# Side-chain replacements in a minibinder for the molybdopterin synthase sulfur carrier subunit

The target is a bacterial molybdopterin synthase sulfur carrier subunit.

Target sequence: MDINLYATLRPIVGQKTIEVDLQPDANAQDLLDALVAKYPSMQEELLDEQMRLLPHMKMFINGREVVYLEEKFDYILKSTDTIDIFPPVGGG

Starting binder sequence: NLFLVLLKIKKMKKNLKKVIKEINPKYKVVESSYMIDEDGSFTGLDLVIEKDGIAKILDLESKDYADDNAESLAIKKIREALKGQ

A model of the two together, with the target as the first chain:
């Protein structure tokens, strides 16, 4: 599963797009967990202490922000989905 | 000087919003991130632009930015990214 990163997230991983390995029927939360497992330094930038996406981070699935989906983070990912993570303004 | 850099970014942000609305008044800029290198030089921006409930995320970073072309180059990249929209 490919994830597009923007702004201040790019220097942390050194590239614009990263790949994480997911089990079949993984959801959006599983993707976040896999991302942080692969890049532990991302945890403080991306997730709170309860492993939930920080409120100021925006995650988009096919251009729809995850928090506005009916399923929210239980949304089951498809291999054709486009994933974008955008940090807050002024993140340098 | 960080204050002067932030002032230039504030002006550029205002002008870029005008250009985006000129291209299509249905577009809204919902997020933006302006990048500055260690020398205080603008290196680009990333934008989240929404139309009809669907976001388009624009990567407008480049090594071609300079102090005297930052706004004009950003405008050019925005027009190219939204061409035919």
């Amino acid at each position: 599963m490919d994830i597009n990163l923007y702004a201040t997230l790019r220097p942390i991983v050194g590239q614009k797009t990263i790949e994480v390995d997911l089990q079949p029927d993984a959801n959006a939360q599983d993707l976040l967990d896999a991302l942080v497992a692969k890049y532990p330094s991302m945890q403080e930038e991306l997730l709170d202490e309860q492993m939930r996406l920080l409120p100021h981070m925006k995650m988009f699935i096919n251009g729809r922000e995850v928090v506005y989906l009916e399923e929210k983070f239980d949304y089951i990912l498809k291999s054709t989905d486009t994933i974008d993570i955008f940090p807050p303004v002024g993140g340098g | 000087n960080l204050f002067l850099v932030l002032l230039k970014i504030k002006k550029m942000k205002k002008n870029l919003k005008k250009v985006i609305k000129e291209i299509n008044p249905k577009y809204k800029v919902v997020e933006s991130s302006y990048m500055i290198d260690e020398d205080g030089s603008f290196t680009g921006l990333d934008l989240v632009i929404e139309k009809d409930g669907i976001a388009k995320i624009l990567d407008l970073e480049s090594k071609d930015y300079a102090d005297d072309n930052a706004e004009s180059l950003a405008i050019k990249k925005i027009r190219e990214a939204l061409k035919g929209q």

All structures and outcomes described here come from computation, not from experiment.

## 1. K13P and D46E

Lys13, in the binder's first helix, has no steady target contact. Asp46, in its second strand, lies against target Tyr6 and Phe86, hydrogen-bonds to the Ala7 backbone and forms a salt bridge with Arg10.

This design's predicted binding is weaker than that of its parent, the starting sequence, which is kept. No reliable bound arrangement emerges. Proline may disrupt the helix, or the longer glutamate may misplace its charge; the two effects cannot be separated.

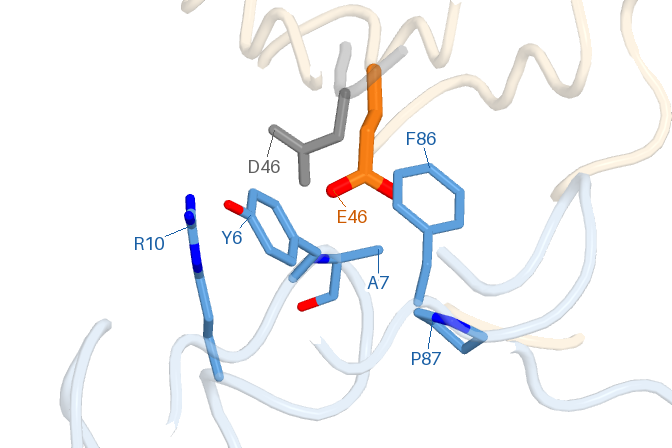
D46E near target Tyr6, Ala7, Arg10 and Phe86, overlaid on the parent's pose, with the old side chain gray, the new one orange and target residues blue. Each close-up shows one of several predicted models, with close polar atoms joined by dashes; the text counts only contacts that most of the models share.

## 2. G53L

Binder Gly53 sits in a loop and only grazes target Gly63 and Arg64.

G53L counts as a predicted loss for binding and is set aside. The binder can no longer be placed with confidence. Glycine permits backbone angles that leucine disfavors, and this loop may need them.

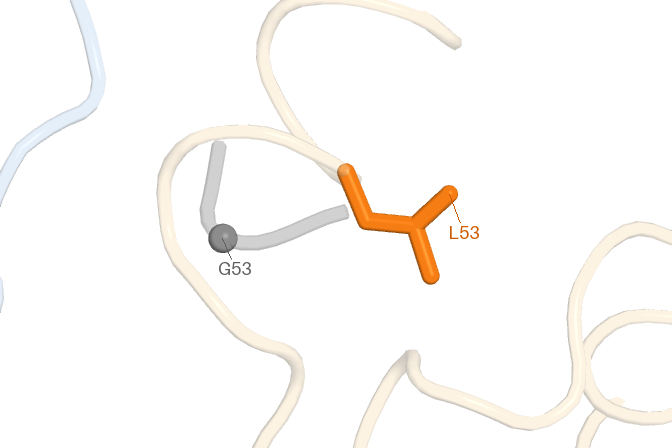
G53L overlaid on the parent's pose, with no target residue close enough to draw.

## 3. S32T

Ser32, in the binder's first strand, brushes target Phe86 and Val89.

S32T pushes predicted binding upward, and this design becomes the parent. Thr32 adds only a light touch on target Pro88, but other binder residues gain: Glu31 rests on Pro88, Ser33 hydrogen-bonds to the Pro87 backbone, and Met35 reaches Thr8. Binder Asp46 loses its salt bridge to Arg10. Threonine's β-branched side chain favors extended conformations and probably steadies the strand beside the target's C-terminal tail.

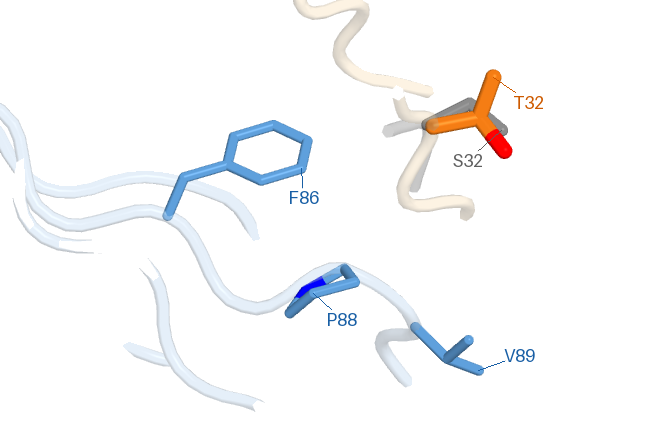
S32T with target Phe86, Pro88 and Val89.

## 4. T32M

Binder Thr32 makes glancing contact with target Phe86, Pro88 and Val89.

The computed effect of T32M is to weaken binding greatly, so threonine stays. The complex has no dependable pose. Methionine is long, flexible and unbranched, and probably supports the strand less well.

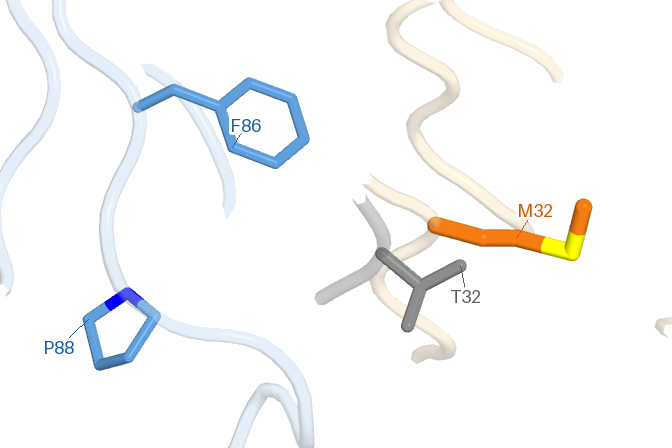
T32M with target Phe86 and Pro88.

## 5. E31L and I57Y

Binder Glu31 lies against target Lys58, Phe86 and Pro88. Ile57, in the binder's third strand, meets target Tyr6, Asp84 and Phe86.

Once both replacements are made, the modelled interaction is severely undermined, and the parent stands. No convincing binding geometry remains. Tyrosine may be too large for the space isoleucine fills, or leucine may fit poorly at position 31; either could be responsible.

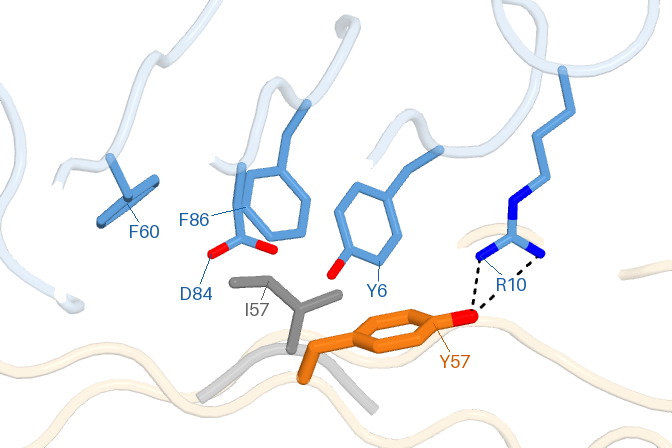
I57Y with target Tyr6, Arg10, Phe60, Asp84 and Phe86.

## 6. E31A and D46F

Binder Glu31 again starts against target Lys58, Phe86 and Pro88. Binder Asp46 touches target Tyr6 and Phe86 and hydrogen-bonds to the Ala7 backbone.

The pair amounts to a predicted upgrade to binding, and both are carried forward. Ala31 keeps the same three neighbors, while Phe46 gives up the hydrogen bond and settles against target Tyr6, Ala7, Arg10 and Phe86. Binder Met35 shifts from Thr8 to Pro11, and binder Glu61 loses its Ala7 hydrogen bond and its packing on Arg10. Removing two carboxylates from largely nonpolar surroundings plausibly helps, although the credit cannot be divided.

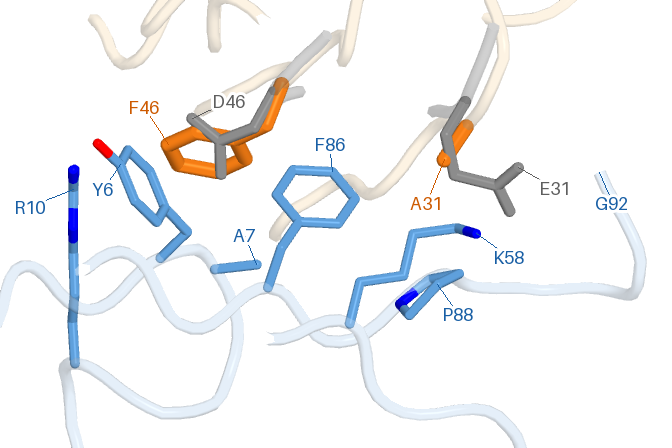
D46F and E31A with target Tyr6, Ala7, Arg10, Lys58, Phe86 and Pro88.

## 7. T32S

In the current parent, binder Thr32 forms a backbone-to-backbone hydrogen bond with target Val89. T32S restores the original serine.

The predicted binding of this design is far weaker than the parent's, and threonine is retained. The bound position becomes uncertain. Serine has the same backbone groups and also carries a hydroxyl, so the missing methyl branch probably matters by holding the strand in shape.

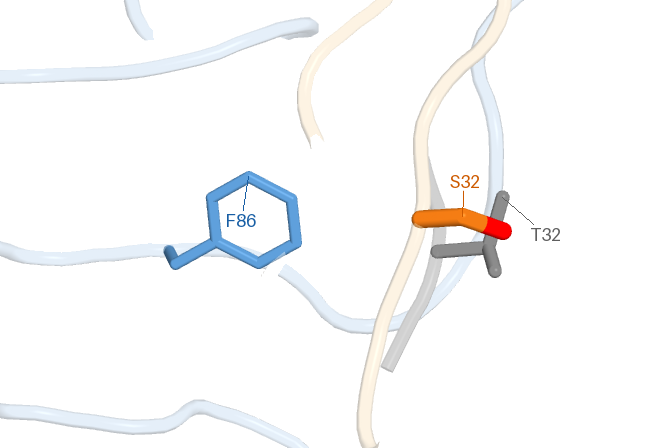
T32S with target Phe86.

## 8. S33I

Binder Ser33 rests on target Phe86 and hydrogen-bonds to the backbone of Pro87.

S33I rates as a heavy loss for predicted binding and is dropped. No trustworthy pose is found. Isoleucine lacks the hydroxyl that can bond to the target's backbone, and its bulk may also crowd the tail.

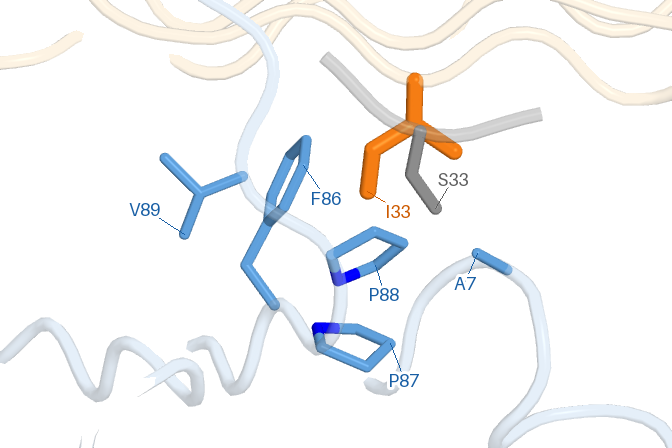
S33I with target Ala7, Phe86, Pro87, Pro88 and Val89.

## 9. F46N

The ring of binder Phe46 lies among target Tyr6, Ala7, Arg10 and Phe86.

F46N drives predicted binding sharply downward, so phenylalanine stays. Asn46 reaches only Tyr6 and Phe86. Binder Ala31 also loses target Pro88, and binder Met35 loses Pro11. This single replacement suggests that the site rewards a broad nonpolar surface, which a small polar amide cannot supply.

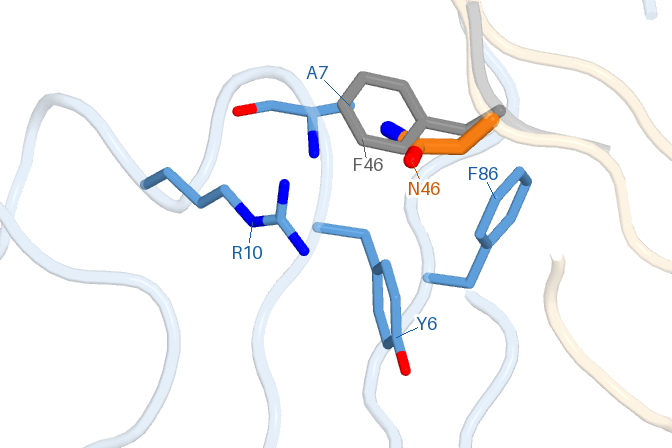
F46N with target Tyr6, Ala7, Arg10 and Phe86.

## 10. T32M and I54T

Binder Thr32 shares its backbone hydrogen bond with target Val89. Ile54, in the binder's third strand, leans on target Arg64.

In the model, these replacements weaken binding substantially, and neither is kept. Met32 loses the hydrogen bond and merely skims target Phe86, Pro88, Val89 and Gly90. Thr54 leaves Arg64 and just grazes Asn62 and Gly63. T32M alone was already damaging in an earlier parent, so the cost of I54T is unclear.

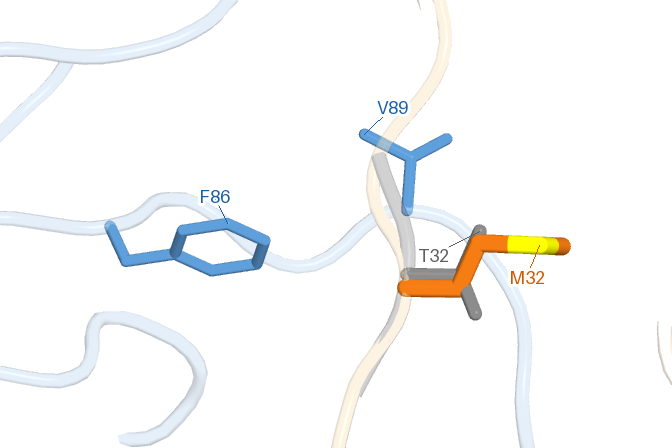
T32M with target Phe86 and Val89.

## 11. V30H and I54L

Val30, in the binder's first strand, lightly touches target Lys58 and Gly92, while binder Ile54 rests on Arg64.

With both replacements in place, the predicted interaction is undermined, and the parent is unchanged. Leu54 contacts target Gly63 as well as Arg64, and the backbone of binder Gly53 gains a hydrogen bond to Arg64. However, His30 only brushes Val89, binder Ala31 loses Pro88, and binder Thr32 and Tyr34 lose their hold on Val89. Losses along the tail appear to outweigh the gains. His30 is the nearer suspect, but its effect is not isolated.

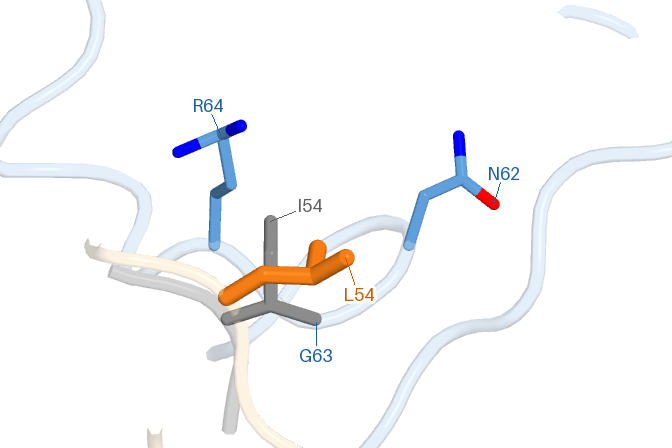
I54L with target Asn62, Gly63 and Arg64.

## 12. Y34H and E38K

Tyr34, in the binder's first strand, lies against target Val89. Binder Glu38 occupies a loop with no lasting target contact.

Together these are an upgrade to computed binding, and the design becomes the parent. His34 keeps the Val89 contact, Lys38 still has no steady partner, and binder Lys13 gains a hydrogen bond to the Val89 backbone. The smaller ring may let the tail approach the helix, though the charge reversal at position 38 could also contribute.

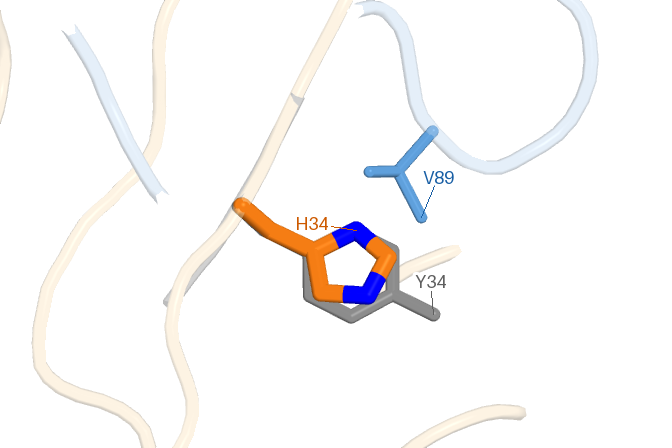
Y34H with target Val89.

## 13. A31D

Binder Ala31 sits against target Lys58, Phe86 and Pro88.

The A31D design is predicted to bind more weakly than the parent, so alanine remains. Asp31 keeps all three contacts and even adds a salt bridge to Lys58. The contacts alone therefore do not explain the decline. Stripping water from a carboxylate beside Phe86 and Pro88 may cost more than the ion pair returns, and aspartate is also a poor strand former.

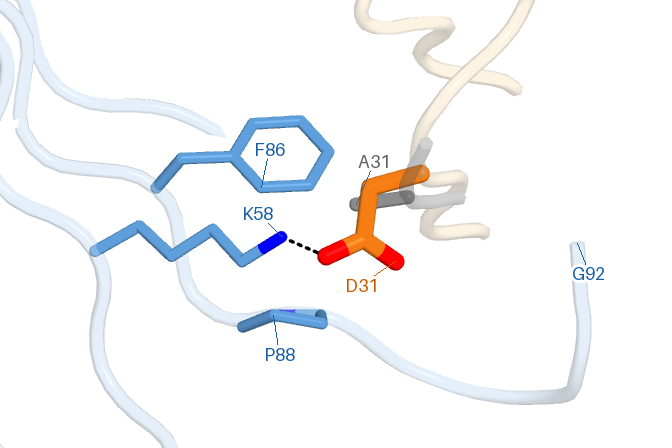
A31D with target Lys58, Phe86, Pro88 and Gly92.

## 14. S33A

Binder Ser33 now touches target Phe86 and Pro88 and retains its hydrogen bond to the Pro87 backbone.

S33A counts as a loss for predicted binding and is not adopted. Ala33 contacts Phe86 and Val89 but loses the hydrogen bond, and binder Ala55 no longer packs against target Gly63. Since both smaller alanine and larger isoleucine fall short, serine's hydroxyl probably matters in addition to its compact size.

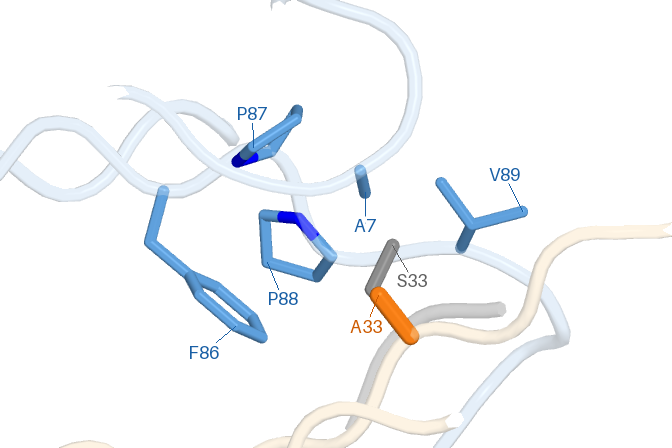
S33A with target Ala7, Phe86, Pro87, Pro88 and Val89.

## 15. T32M

Methionine again replaces binder Thr32, whose backbone bonds to target Val89, now in the parent carrying His34 and Lys38.

T32M sends predicted binding steeply downward, and the parent is kept. The binder has no well-defined placement. The same result in different backgrounds supports the inference that this strand depends on a short, branched residue here.

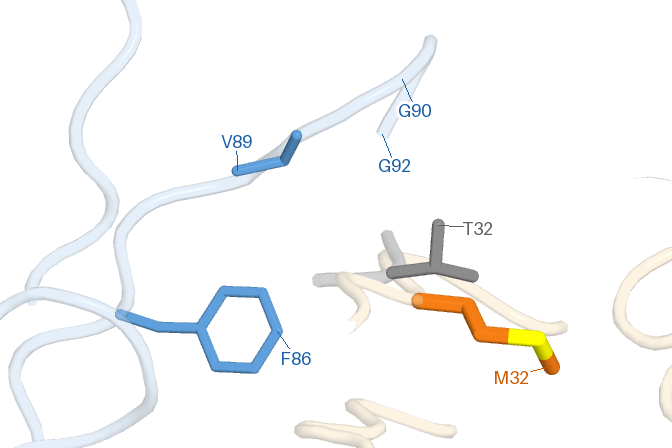
T32M overlaid on the parent's pose, with target Phe86, Val89, Gly90 and Gly92.

## 16. A31P and F46L

Binder Ala31 contacts target Lys58, Phe86 and Pro88, and binder Phe46 contacts Tyr6, Ala7, Arg10 and Phe86.

The expected effect of the pair is to weaken binding greatly, and both are discarded. No credible pose results. Proline lacks a backbone NH and can distort a strand, while leucine offers less surface than an aromatic ring. Either change, or both, could be the cause.

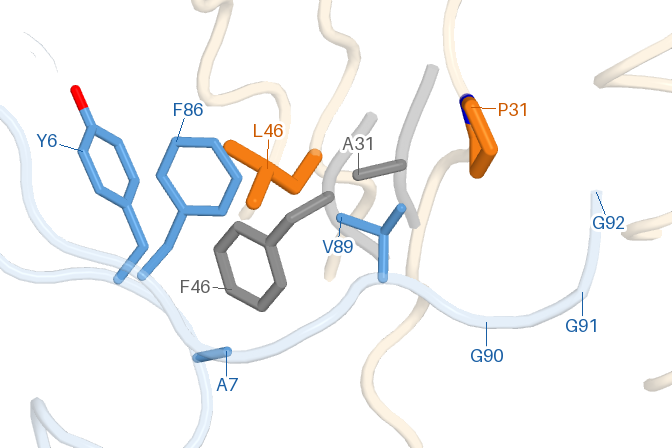
F46L and A31P with target Tyr6, Ala7, Phe86, Val89 and Gly90 to Gly92.

## 17. V30T

Binder Val30 makes only marginal contact with target Lys58 and Gly92.

Once V30T is made, the predicted interaction is strengthened, and this design becomes the parent. Thr30 only grazes Lys58, so the contacts offer no clear explanation. Threonine preserves valine's branched shape while adding a hydroxyl, which may suit the edge of the interface.

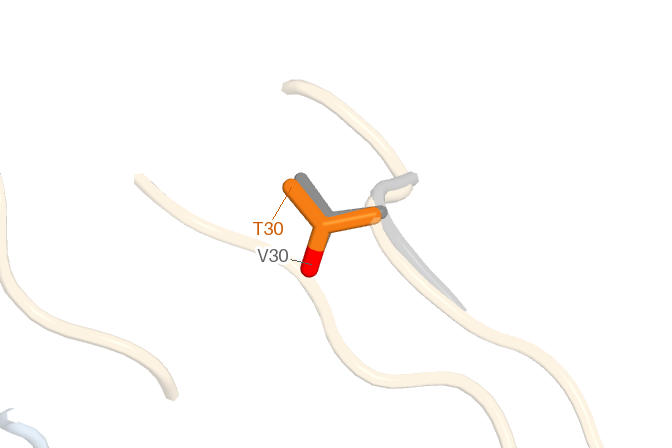
V30T, with no target residue near enough to be shown.

## 18. H34W

Binder His34 rests against target Val89.

H34W is a major downgrade to predicted binding, and histidine stays. Trp34 leaves Val89, packs against target Gly90 and forms a backbone-to-backbone hydrogen bond with Gly91. The large indole may push the tail into a less favorable alignment, for which the new bond does not compensate.

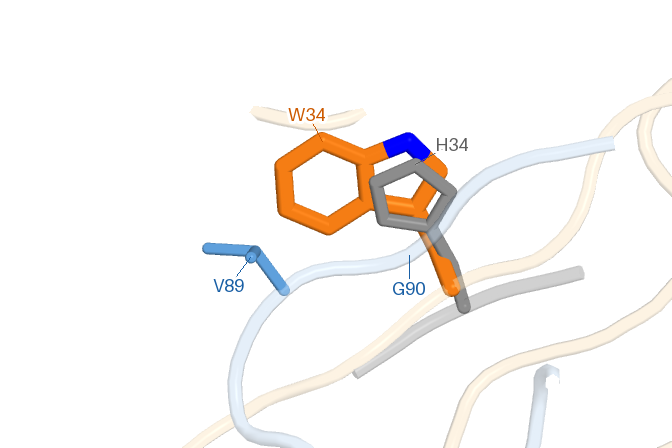
H34W with target Val89 and Gly90.

## The resulting design

The best design is number 17, which carries V30T, E31A, S32T, Y34H, E38K and D46F. Its predicted binding is far stronger than that of the starting binder, and its interface is modelled with confidence.

Final binder sequence: NLFLVLLKIKKMKKNLKKVIKEINPKYKVTATSHMIDKDGSFTGLFLVIEKDGIAKILDLESKDYADDNAESLAIKKIREALKGQ

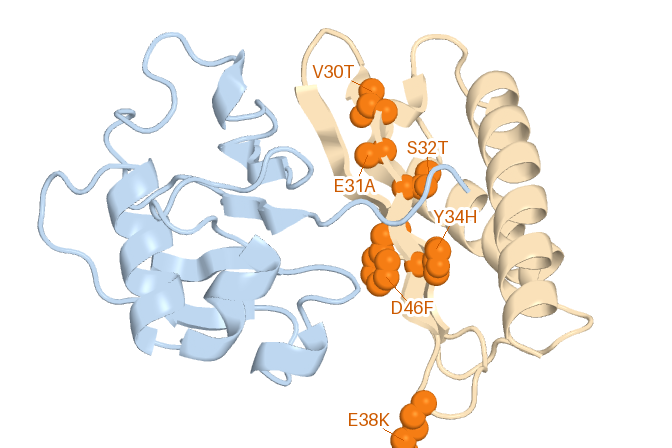
The whole final complex, with the target pale blue, the binder pale orange and side chains that differ from the start as orange spheres.

## What the target wants from a binder

The predictions favor nonpolar coverage of the face around target Tyr6, Phe60 and Phe86. Binder position 46 does best with phenylalanine, flanked by Met35, Val48, Ala55 and Ile57. At the margins, binder Asp59 forms salt bridges with target Arg10 and Lys16, binder Glu61 pairs with Arg10, and binder residues 53 to 55 engage target Gly63 and Arg64. Most of these supporting residues are not tested individually.

Along the target's tail, the predictions favor compact side chains on the binder's first strand: threonine at 30, alanine at 31, β-branched threonine at 32 and hydrogen-bonding serine at 33. Histidine at 34 lies against target Val89, whose backbone bonds to binder Thr32 and Lys13.

They disfavor aspartate at binder position 31, methionine or serine at 32, loss of the hydroxyl at 33, tryptophan at 34, asparagine at 46 and leucine in place of Gly53. Even an added salt bridge or hydrogen bond can accompany weaker predicted binding, so each should be weighed against the fit of the strand and tail as a whole.